Designing a minibinder against an Emiliania huxleyi ADF-H domain protein

The target is an ADF-H domain-containing protein from the alga Emiliania huxleyi. Its binding site runs along a short strand and a largely hydrophobic loop into a helical stretch.

Target sequence: MHSTSFGVSDKLQSELQRACGGAAVGGLQIHIRNETFELGETLPTVSVPALLKAAITPLLDERAPCYLLLSLQSEWALASWVPDAAGVRDKMLYSSGREALRKAFASLGSLSYEAHWAGKGEADVEALFAAPTEEKATLALMTGTERMALEDAKATAVEAASGKAASPPTLP

Starting binder, 82 residues: SAENAREEARLQRQAARLNRMAVRVLEMMANPKVKGSPRMMRILTQILDRLIAMFASVAKQIVAVRKREREYEAEQARHHHH

Computed backbone of the complex, before any changes:
């Protein structure tokens, strides 16, 4: 059953668009306030996992959860920081909000990796960027022909949902 | 404020420089002739560790400058409405 629908603040929406459009933003901290995703800190672009770890470490509050949407080498990862010392209400809120955040991001880019962190010992950037999403893991098991067929089916479904009367030709 | 914006710009440039230096050190450590020299690997590892520590300090300072700017903006909003 769907829980409460989440809004996205204008500032967060704008920053997500900038980040996915190639601006020099290596990550975004995201909070939930009043059933709305709000932008926390932005992170500089980094190319080395150890530097990204150093950039996020000051943002990991042992009593307050957040999401971290992180980029390395043009791939995006979502870390859900939900520490053990956080209140039960916050734990439930951030557990239920993750899917809504993924949906909000999906219109702008693709998540390749995801992880859940309950303590600073679990906040491992290298491990995060080795933890593929279910979609990515499924695609990795497919042949190239199967992946192309899936992408064609998705494009057809999107065109049908847009209400277009006819699809353009796809073959010469 | 203008002072906070200039300070953040300096910090962001420093972070970018540290990132480039770290990439270059990792490239040197990947060189087969360097890998074959335990002395060179120890030196490069020490340099990389220092770059990571310096970057961590810069990252904390960026967060701090942004917090000061948010406080400045909130104070200006209250003063303007007073």
């Amino acid at each position: 059953m769907h829980s409460t629908s989440f809004g996205v603040s204008d500032k967060l929406q704008s920053e997500l668009q900038r980040a996915c459009g190639g601006a020099a933003v290596g990550g975004l901290q995201i909070h939930i306030r009043n059933e709305t995703f709000e932008l926390g800190e932005t992170l500089p672009t980094v190319s080395v996992p150890a530097l990204l770890k150093a950039a996020i470490t000051p943002l990991l509050d042992e009593r307050a959860p957040c999401y971290l949407l992180l980029s390395l080498q043009s791939e995006w990862a979502l870390a859900s920081w939900v520490p053990d010392a956080a209140g039960v209400r916050d734990k439930m809120l951030y557990s239920s909000g993750r899917e809504a955040l993924r949906k909000a991001f999906a219109s702008l880019g693709s998540l390749s990796y995801e992880a859940h962190w309950a303590g600073k010992g679990e906040a491992d950037v290298e491990a995060l960027f080795a933890a593929p999403t279910e979609e990515k893991a499924t695609l990795a098991l497919m042949t190239g022909t199967e992946r192309m067929a899936l992408e064609d089916a998705k494009a057809t479904a999107v065109e049908a949902a847009s209400g277009k009367a006819a699809s353009p030709p796809t073959l010469p | 404020s203008a002072e906070n914006a200039r300070e953040e710009a300096r910090l962001q440039r420093q972070a970018a420089r540290l990132n480039r230096m770290a990439v270059r050190v990792l490239e040197m450590m990947a060189n087969p002739k360097v890998k074959g020299s335990p002395r060179m690997m120890r030196i490069l590892t020490q340099i990389l560790d220092r770059l990571i520590a310096m970057f961590a300090s810069v990252a904390k300072q960026i967060v701090a400058v942004r917090k000061r700017e948010r406080e400045y903006e909130a104070e200006q909003a209250r003063h303007h409405h007073h």

The binder uses its first and third helices. From helix 1, Asn19 hydrogen-bonds to target Ser47, Ala22 rests on target Leu51, and Leu26 meets target Val48. From helix 3, Ile52 and Phe55 cover nonpolar surface, while Arg66 and Arg70 form salt bridges with target Glu41.

All structures and outcomes here are computed predictions, unverified by experiment. Each candidate is built on and compared with the baseline, the best design so far. Residues belong to the binder unless labelled as the target's.

For the variant with Gln12→Asp, Val23→Ile, Ile52→Leu and Arg66→Phe, the predicted interface is far worse. No reliable bound arrangement emerges. Arg66 pairs with target Glu41 and hydrogen-bonds to target Thr42, and a phenylalanine side chain can do neither, though any of the four changes could contribute.

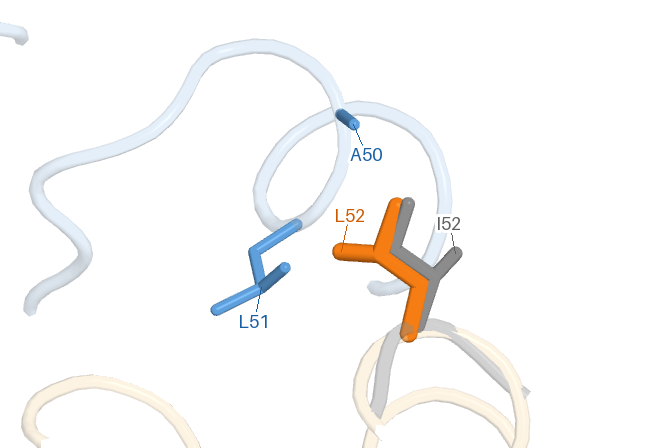
Ile52→Leu is overlaid on the baseline pose near target Ala50 and Leu51, with the old side chain gray, the new one orange and target residues blue. Dashes in these pictures mark polar contacts in a single prediction; the text follows the consensus of the predictions, so the two can differ.

The predicted outcome for Leu18→Pro, Leu26→Asp, Ala56→His and Arg66→Glu is a large loss, with the binder's placement uncertain. Proline may disrupt helix 1, aspartate brings charge to nonpolar target Val48, and glutamate may repel target Glu41.

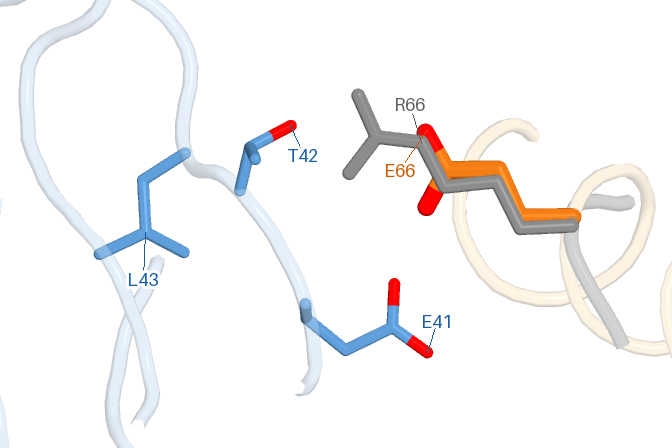
Arg66→Glu is overlaid on the baseline pose beside target Glu41, Thr42 and Leu43.

Combining Ala22→Pro, Ile52→Thr and Phe55→Trp is a large loss for modelled binding, and no dependable complex forms. Phe55 normally fits against target Val46, Leu51 and Ala55. Tryptophan may crowd that patch, while proline could strain helix 1 and threonine offers target Ala50 less nonpolar surface.

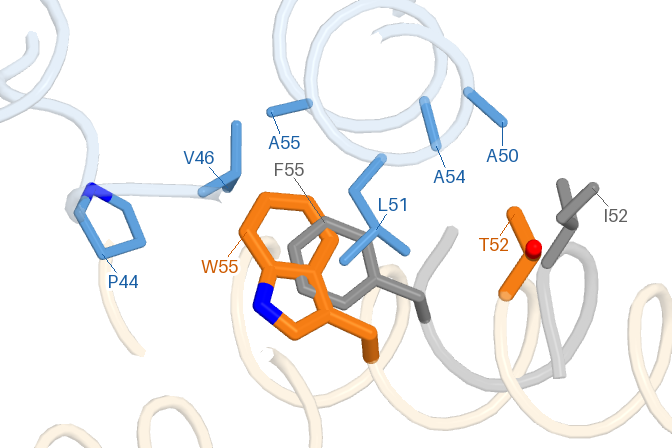
Phe55→Trp and Ile52→Thr are shown with target Val46, Ala50, Leu51 and Ala55.

With Ile52→Met alone, predicted affinity falls far below the baseline. Isoleucine lies against target Ala50, whereas the methionine variant has no trustworthy pose. Both side chains are hydrophobic, which suggests that isoleucine's compact, branched shape matters.

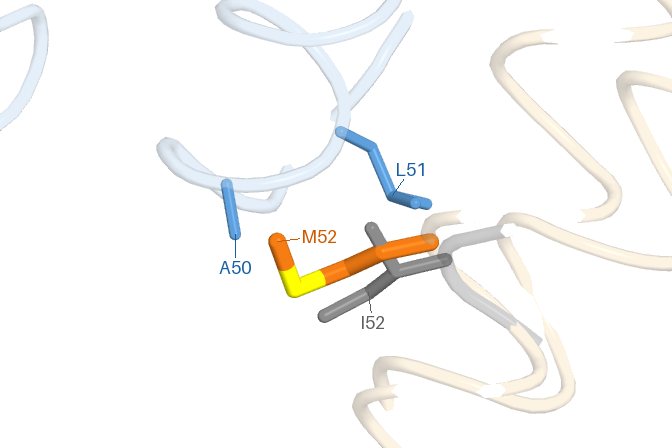
Ile52→Met is shown beside target Ala50 and Leu51.

In the presence of Leu26→Phe, Phe55→Leu, Val63→Ala and Arg66→Thr, computed binding appears greatly diminished, and the docking is unresolved. Three contacting side chains on helix 3 shrink together, plausibly loosening their hold on the target's hydrophobic patch and its Glu41. The starting design remains the baseline.

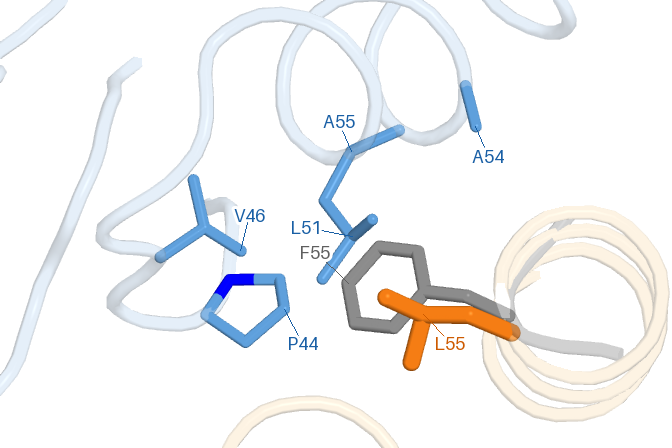
Phe55→Leu is overlaid on the baseline pose near target Val46, Leu51 and Ala55.

For the variant with Glu8→Phe, Leu26→Gln, Arg66→Gln and Ala74→Arg, the predicted interface is far better. Gln66 trades the salt bridge for packing against target Glu41 but keeps the hydrogen bonds to target Thr42, so hydrogen bonding may matter more here than charge. Gln26 still meets target Val48, Phe8 newly grazes target Thr42, and position 74 still makes no lasting contact. Ala15 and Ile62 also settle against target Pro44. No single substitution can take the credit, and all four enter the baseline.

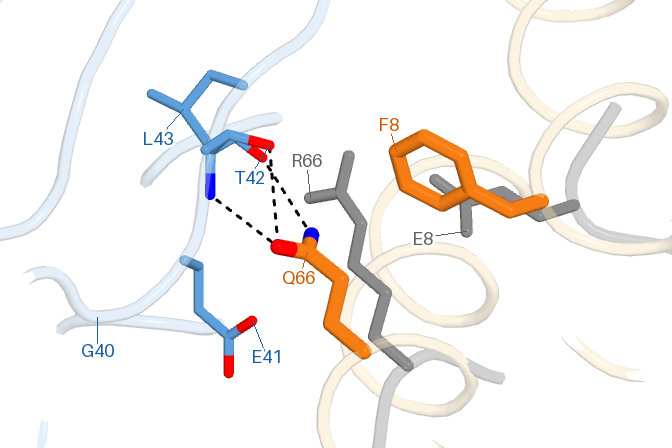
Arg66→Gln and Glu8→Phe are shown with target Gly40 through Leu43.

The expected outcome for Ala22→Asp, Phe55→Tyr and Ala56→Ser, against this new baseline, is a heavy loss. The binder finds no convincing position. All three add polar groups near target Val46, Leu51 or Ala54, whose side chains cannot replace hydrogen bonds to water, so burial is probably costly.

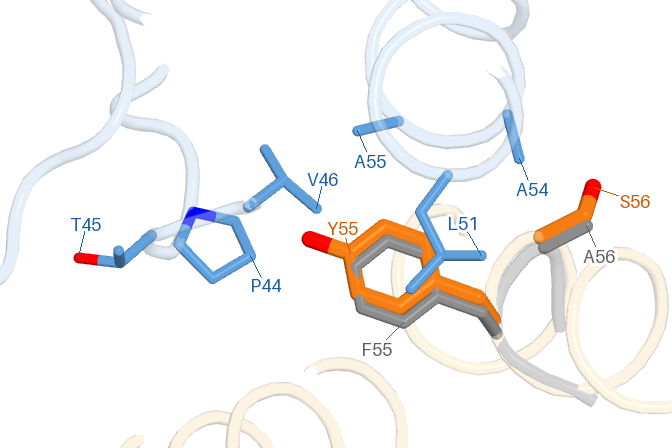
Phe55→Tyr and Ala56→Ser are overlaid on the baseline pose near target Val46, Leu51 and Ala54.

Together, Phe55→Ile, Lys60→Met, Ile62→Phe and Glu73→Tyr are a large loss for predicted binding. Besides reshaping position 55, they alter the side chains lying on target Pro58 (Lys60) and target Pro44 (Ile62). Poorer fit is plausible, but the new contacts cannot be determined.

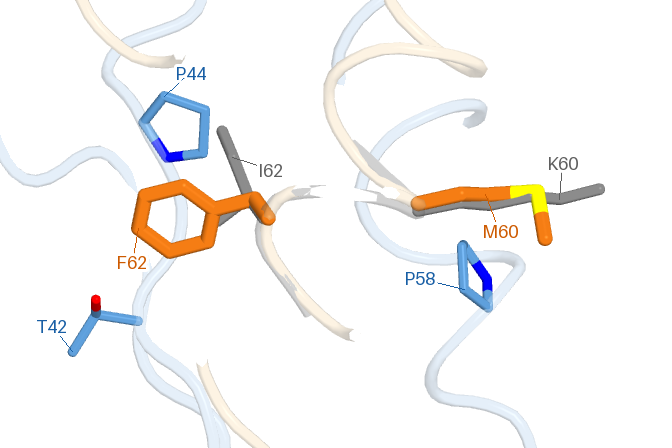
Ile62→Phe and Lys60→Met are overlaid on the baseline pose near target Thr42, Pro44 and Pro58.

With Phe8→Met, Phe55→Val and Glu73→Phe, modelled affinity drops sharply and the pose is unreliable. Valine may be too short to span target Val46 and Leu51 as the ring does, although its effect is not isolated.

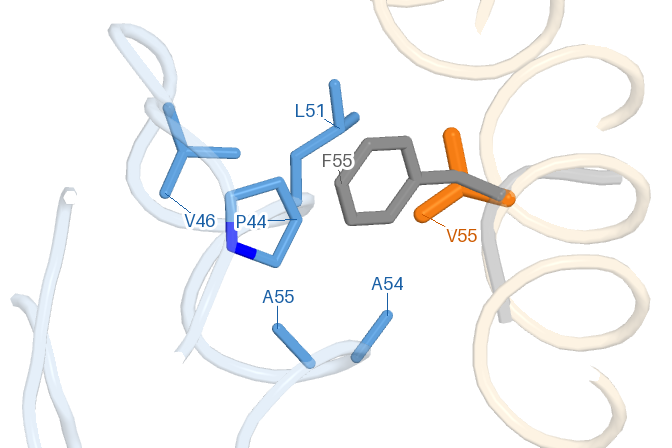
Phe55→Val is overlaid on the baseline pose near target Val46 and Leu51.

In the presence of Ala22→Val, predicted binding appears enhanced. Both side chains rest on target Leu51, and the larger valine may fill that space more snugly, even though Ile52 loses contact with target Ala50. Val22 joins the baseline.

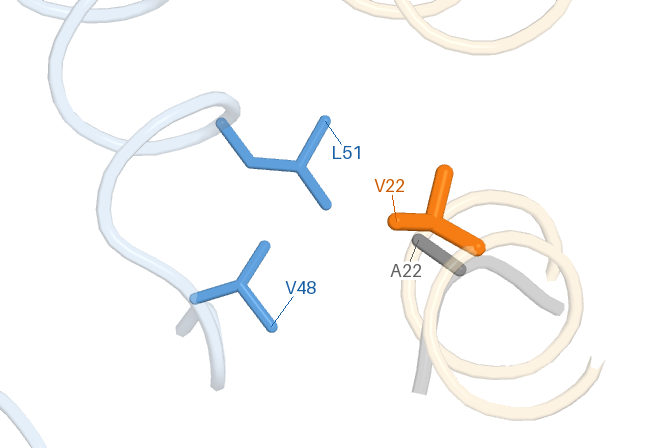
Ala22→Val is shown with target Val48 and Leu51.

For the variant with Phe55→Leu, Lys60→Leu and Lys67→His, the computed interface is far worse. The binder adopts a different pose in which none of the three holds a contact. Losing Phe55's packing on target Val46, Leu51, Ala54 and Ala55, along with Lys60's on target Pro58, may unseat helix 3.

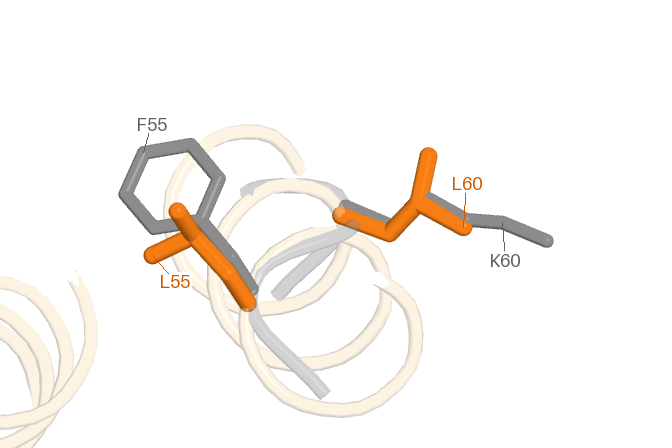
Phe55→Leu and Lys60→Leu are shown with the baseline binder overlaid on the candidate's pose.

The predicted outcome for Gln12→Arg, Phe55→Trp, Glu69→Phe and Glu73→Tyr is a large loss, leaving no well-defined complex. Tryptophan may again be too bulky, and tyrosine cannot keep the salt bridge that Glu73 now makes with target Lys11. The contacts of Gln12 with target Pro44 and Glu69 with target Leu171 could also suffer.

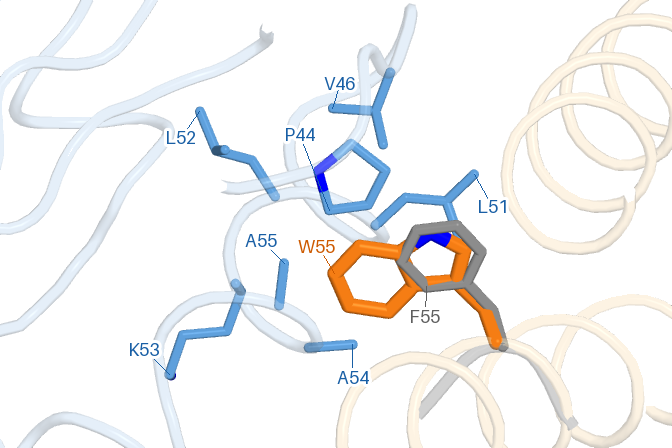
Phe55→Trp is overlaid on the baseline pose near target Pro44, Val46 and Leu51 through Ala55.

Phe8→Thr is a large loss for expected binding. In this baseline the ring lies across target Pro169, Thr170 and Leu171, near the chain's end. Threonine makes no stable contact, and Ile62 also leaves target Pro44, suggesting that a large nonpolar residue here helps seat the wider interface. Phe8 stays.

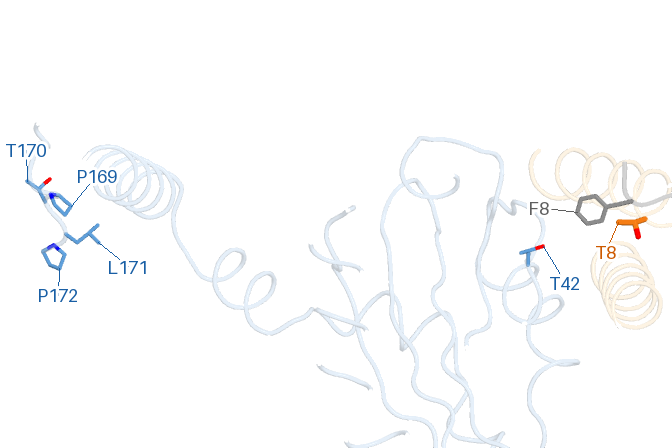
Phe8→Thr is shown with target Thr42 and Pro169 through Pro172.

With Val22→Ala, Lys60→Arg and Val63→Phe, predicted affinity improves over the baseline. Phe63 keeps valine's contacts with target Glu41 and Leu59 and also reaches target Leu43. Arg60 stays on target Pro58, and Ala22 on target Leu51. Elsewhere, Ile52 regains target Ala50, Phe55 adds target Pro44 and Ala56 meets target Ala54, while Asn19 leaves target Leu51. The reach of the new ring is a reasonable explanation, but it is not tested alone. All three substitutions carry forward, undoing the earlier change at position 22.

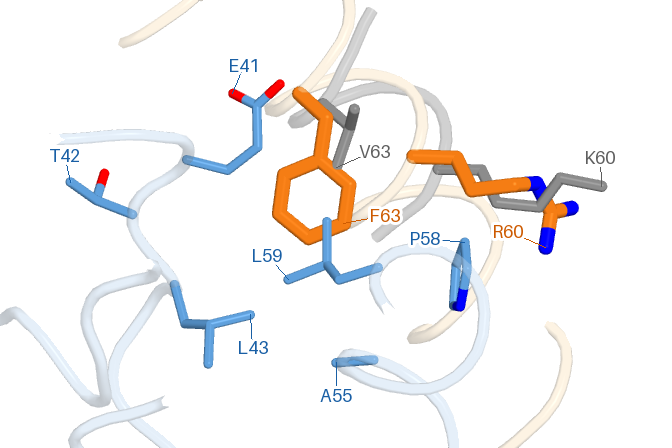
Val63→Phe and Lys60→Arg are shown with target Glu41, Leu43, Pro58 and Leu59.

In the presence of Gln12→Trp, Asn19→Thr, Phe55→Val and Lys67→Asn, modelled binding appears much diminished, with no credible placement. Threonine may not reproduce Asn19's hydrogen bonds to target Ser47, and valine again removes the ring at position 55. Gln12 and Lys67 have only glancing contacts to lose, though tryptophan could introduce crowding.

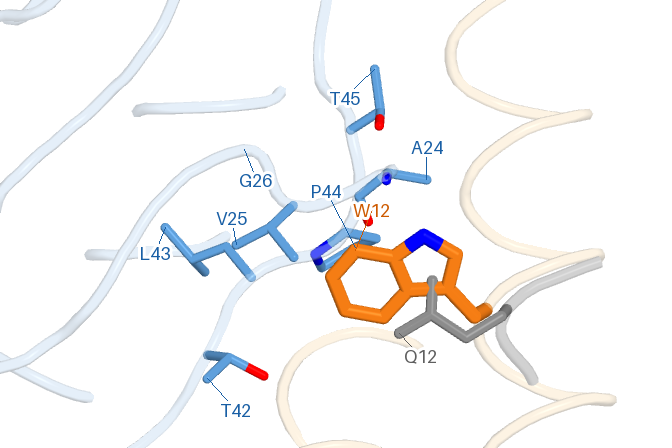
Gln12→Trp is overlaid on the baseline pose near target Ala24 and Pro44.

For the Arg60→His variant, the interface is predicted to bind about as well as the baseline. Histidine gives up arginine's contact with target Pro58, which suggests that this contact contributes little. Arg60 is kept.

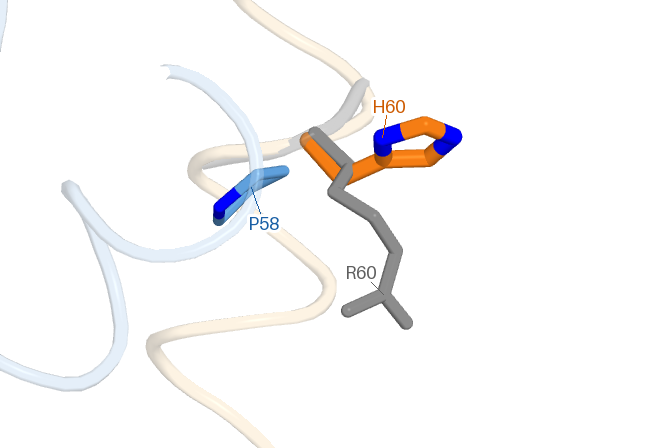
Arg60→His is shown beside target Pro58.

The computed outcome for Phe55→Leu alone is a large loss. Leucine still touches target Val46, Leu51 and Ala55 but misses target Pro44, and a new contact between Phe63 and target Pro58 does not compensate. The broad, flat ring probably fills this patch more completely.

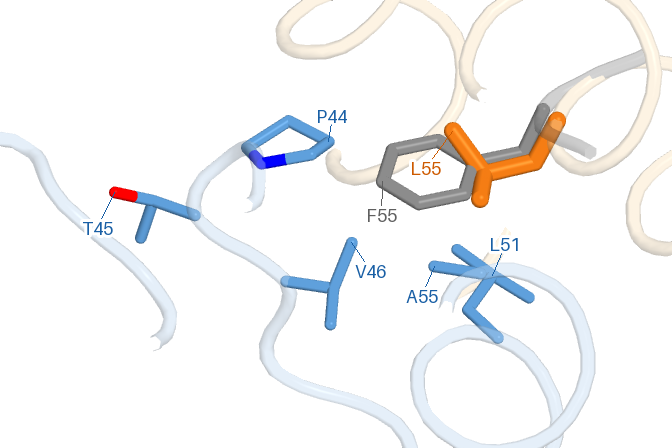
Phe55→Leu is shown with target Pro44, Val46, Leu51 and Ala55.

The best design overall carries Glu8→Phe, Leu26→Gln, Lys60→Arg, Val63→Phe, Arg66→Gln and Ala74→Arg. It is predicted to bind far better than the start, with a confidently modelled interface.

Final binder: SAENAREFARLQRQAARLNRMAVRVQEMMANPKVKGSPRMMRILTQILDRLIAMFASVARQIFAVQKREREYEREQARHHHH

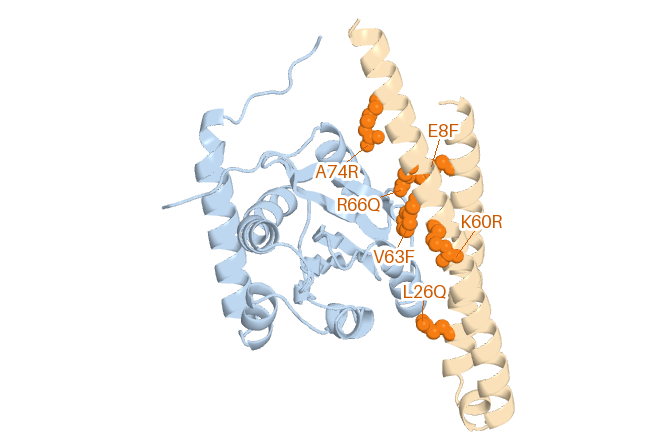
The final complex shows the target in pale blue, the binder in pale orange and side chains that differ from the start as orange spheres.

The predictions favor a closely fitted hydrophobic center, with Phe55 on target Pro44, Val46, Leu51 and Ala55, and Ile52 on target Ala50. Around it they favor alanine or valine at position 22 against target Leu51, Ala15 and Ile62 against target Pro44, and Phe63 reaching target Leu43 and Leu59. Phenylalanine is preferred to threonine at position 8, although its contacts vary and are not among the final design's main ones.

At the edges, the favored design has Asn19 hydrogen-bonding to target Ser47 and Gln66 to target Thr42, with salt bridges from Arg70 to target Glu41 and from Glu73 to target Lys11. Position 60 accepts histidine as well as arginine. The predictions argue most directly against Phe55→Leu, Ile52→Met and Phe8→Thr. On the weaker evidence of combined changes, they also discourage the other replacements tried at position 55, prolines in helix 1, and acidic side chains facing the target's hydrophobic patch or its Glu41.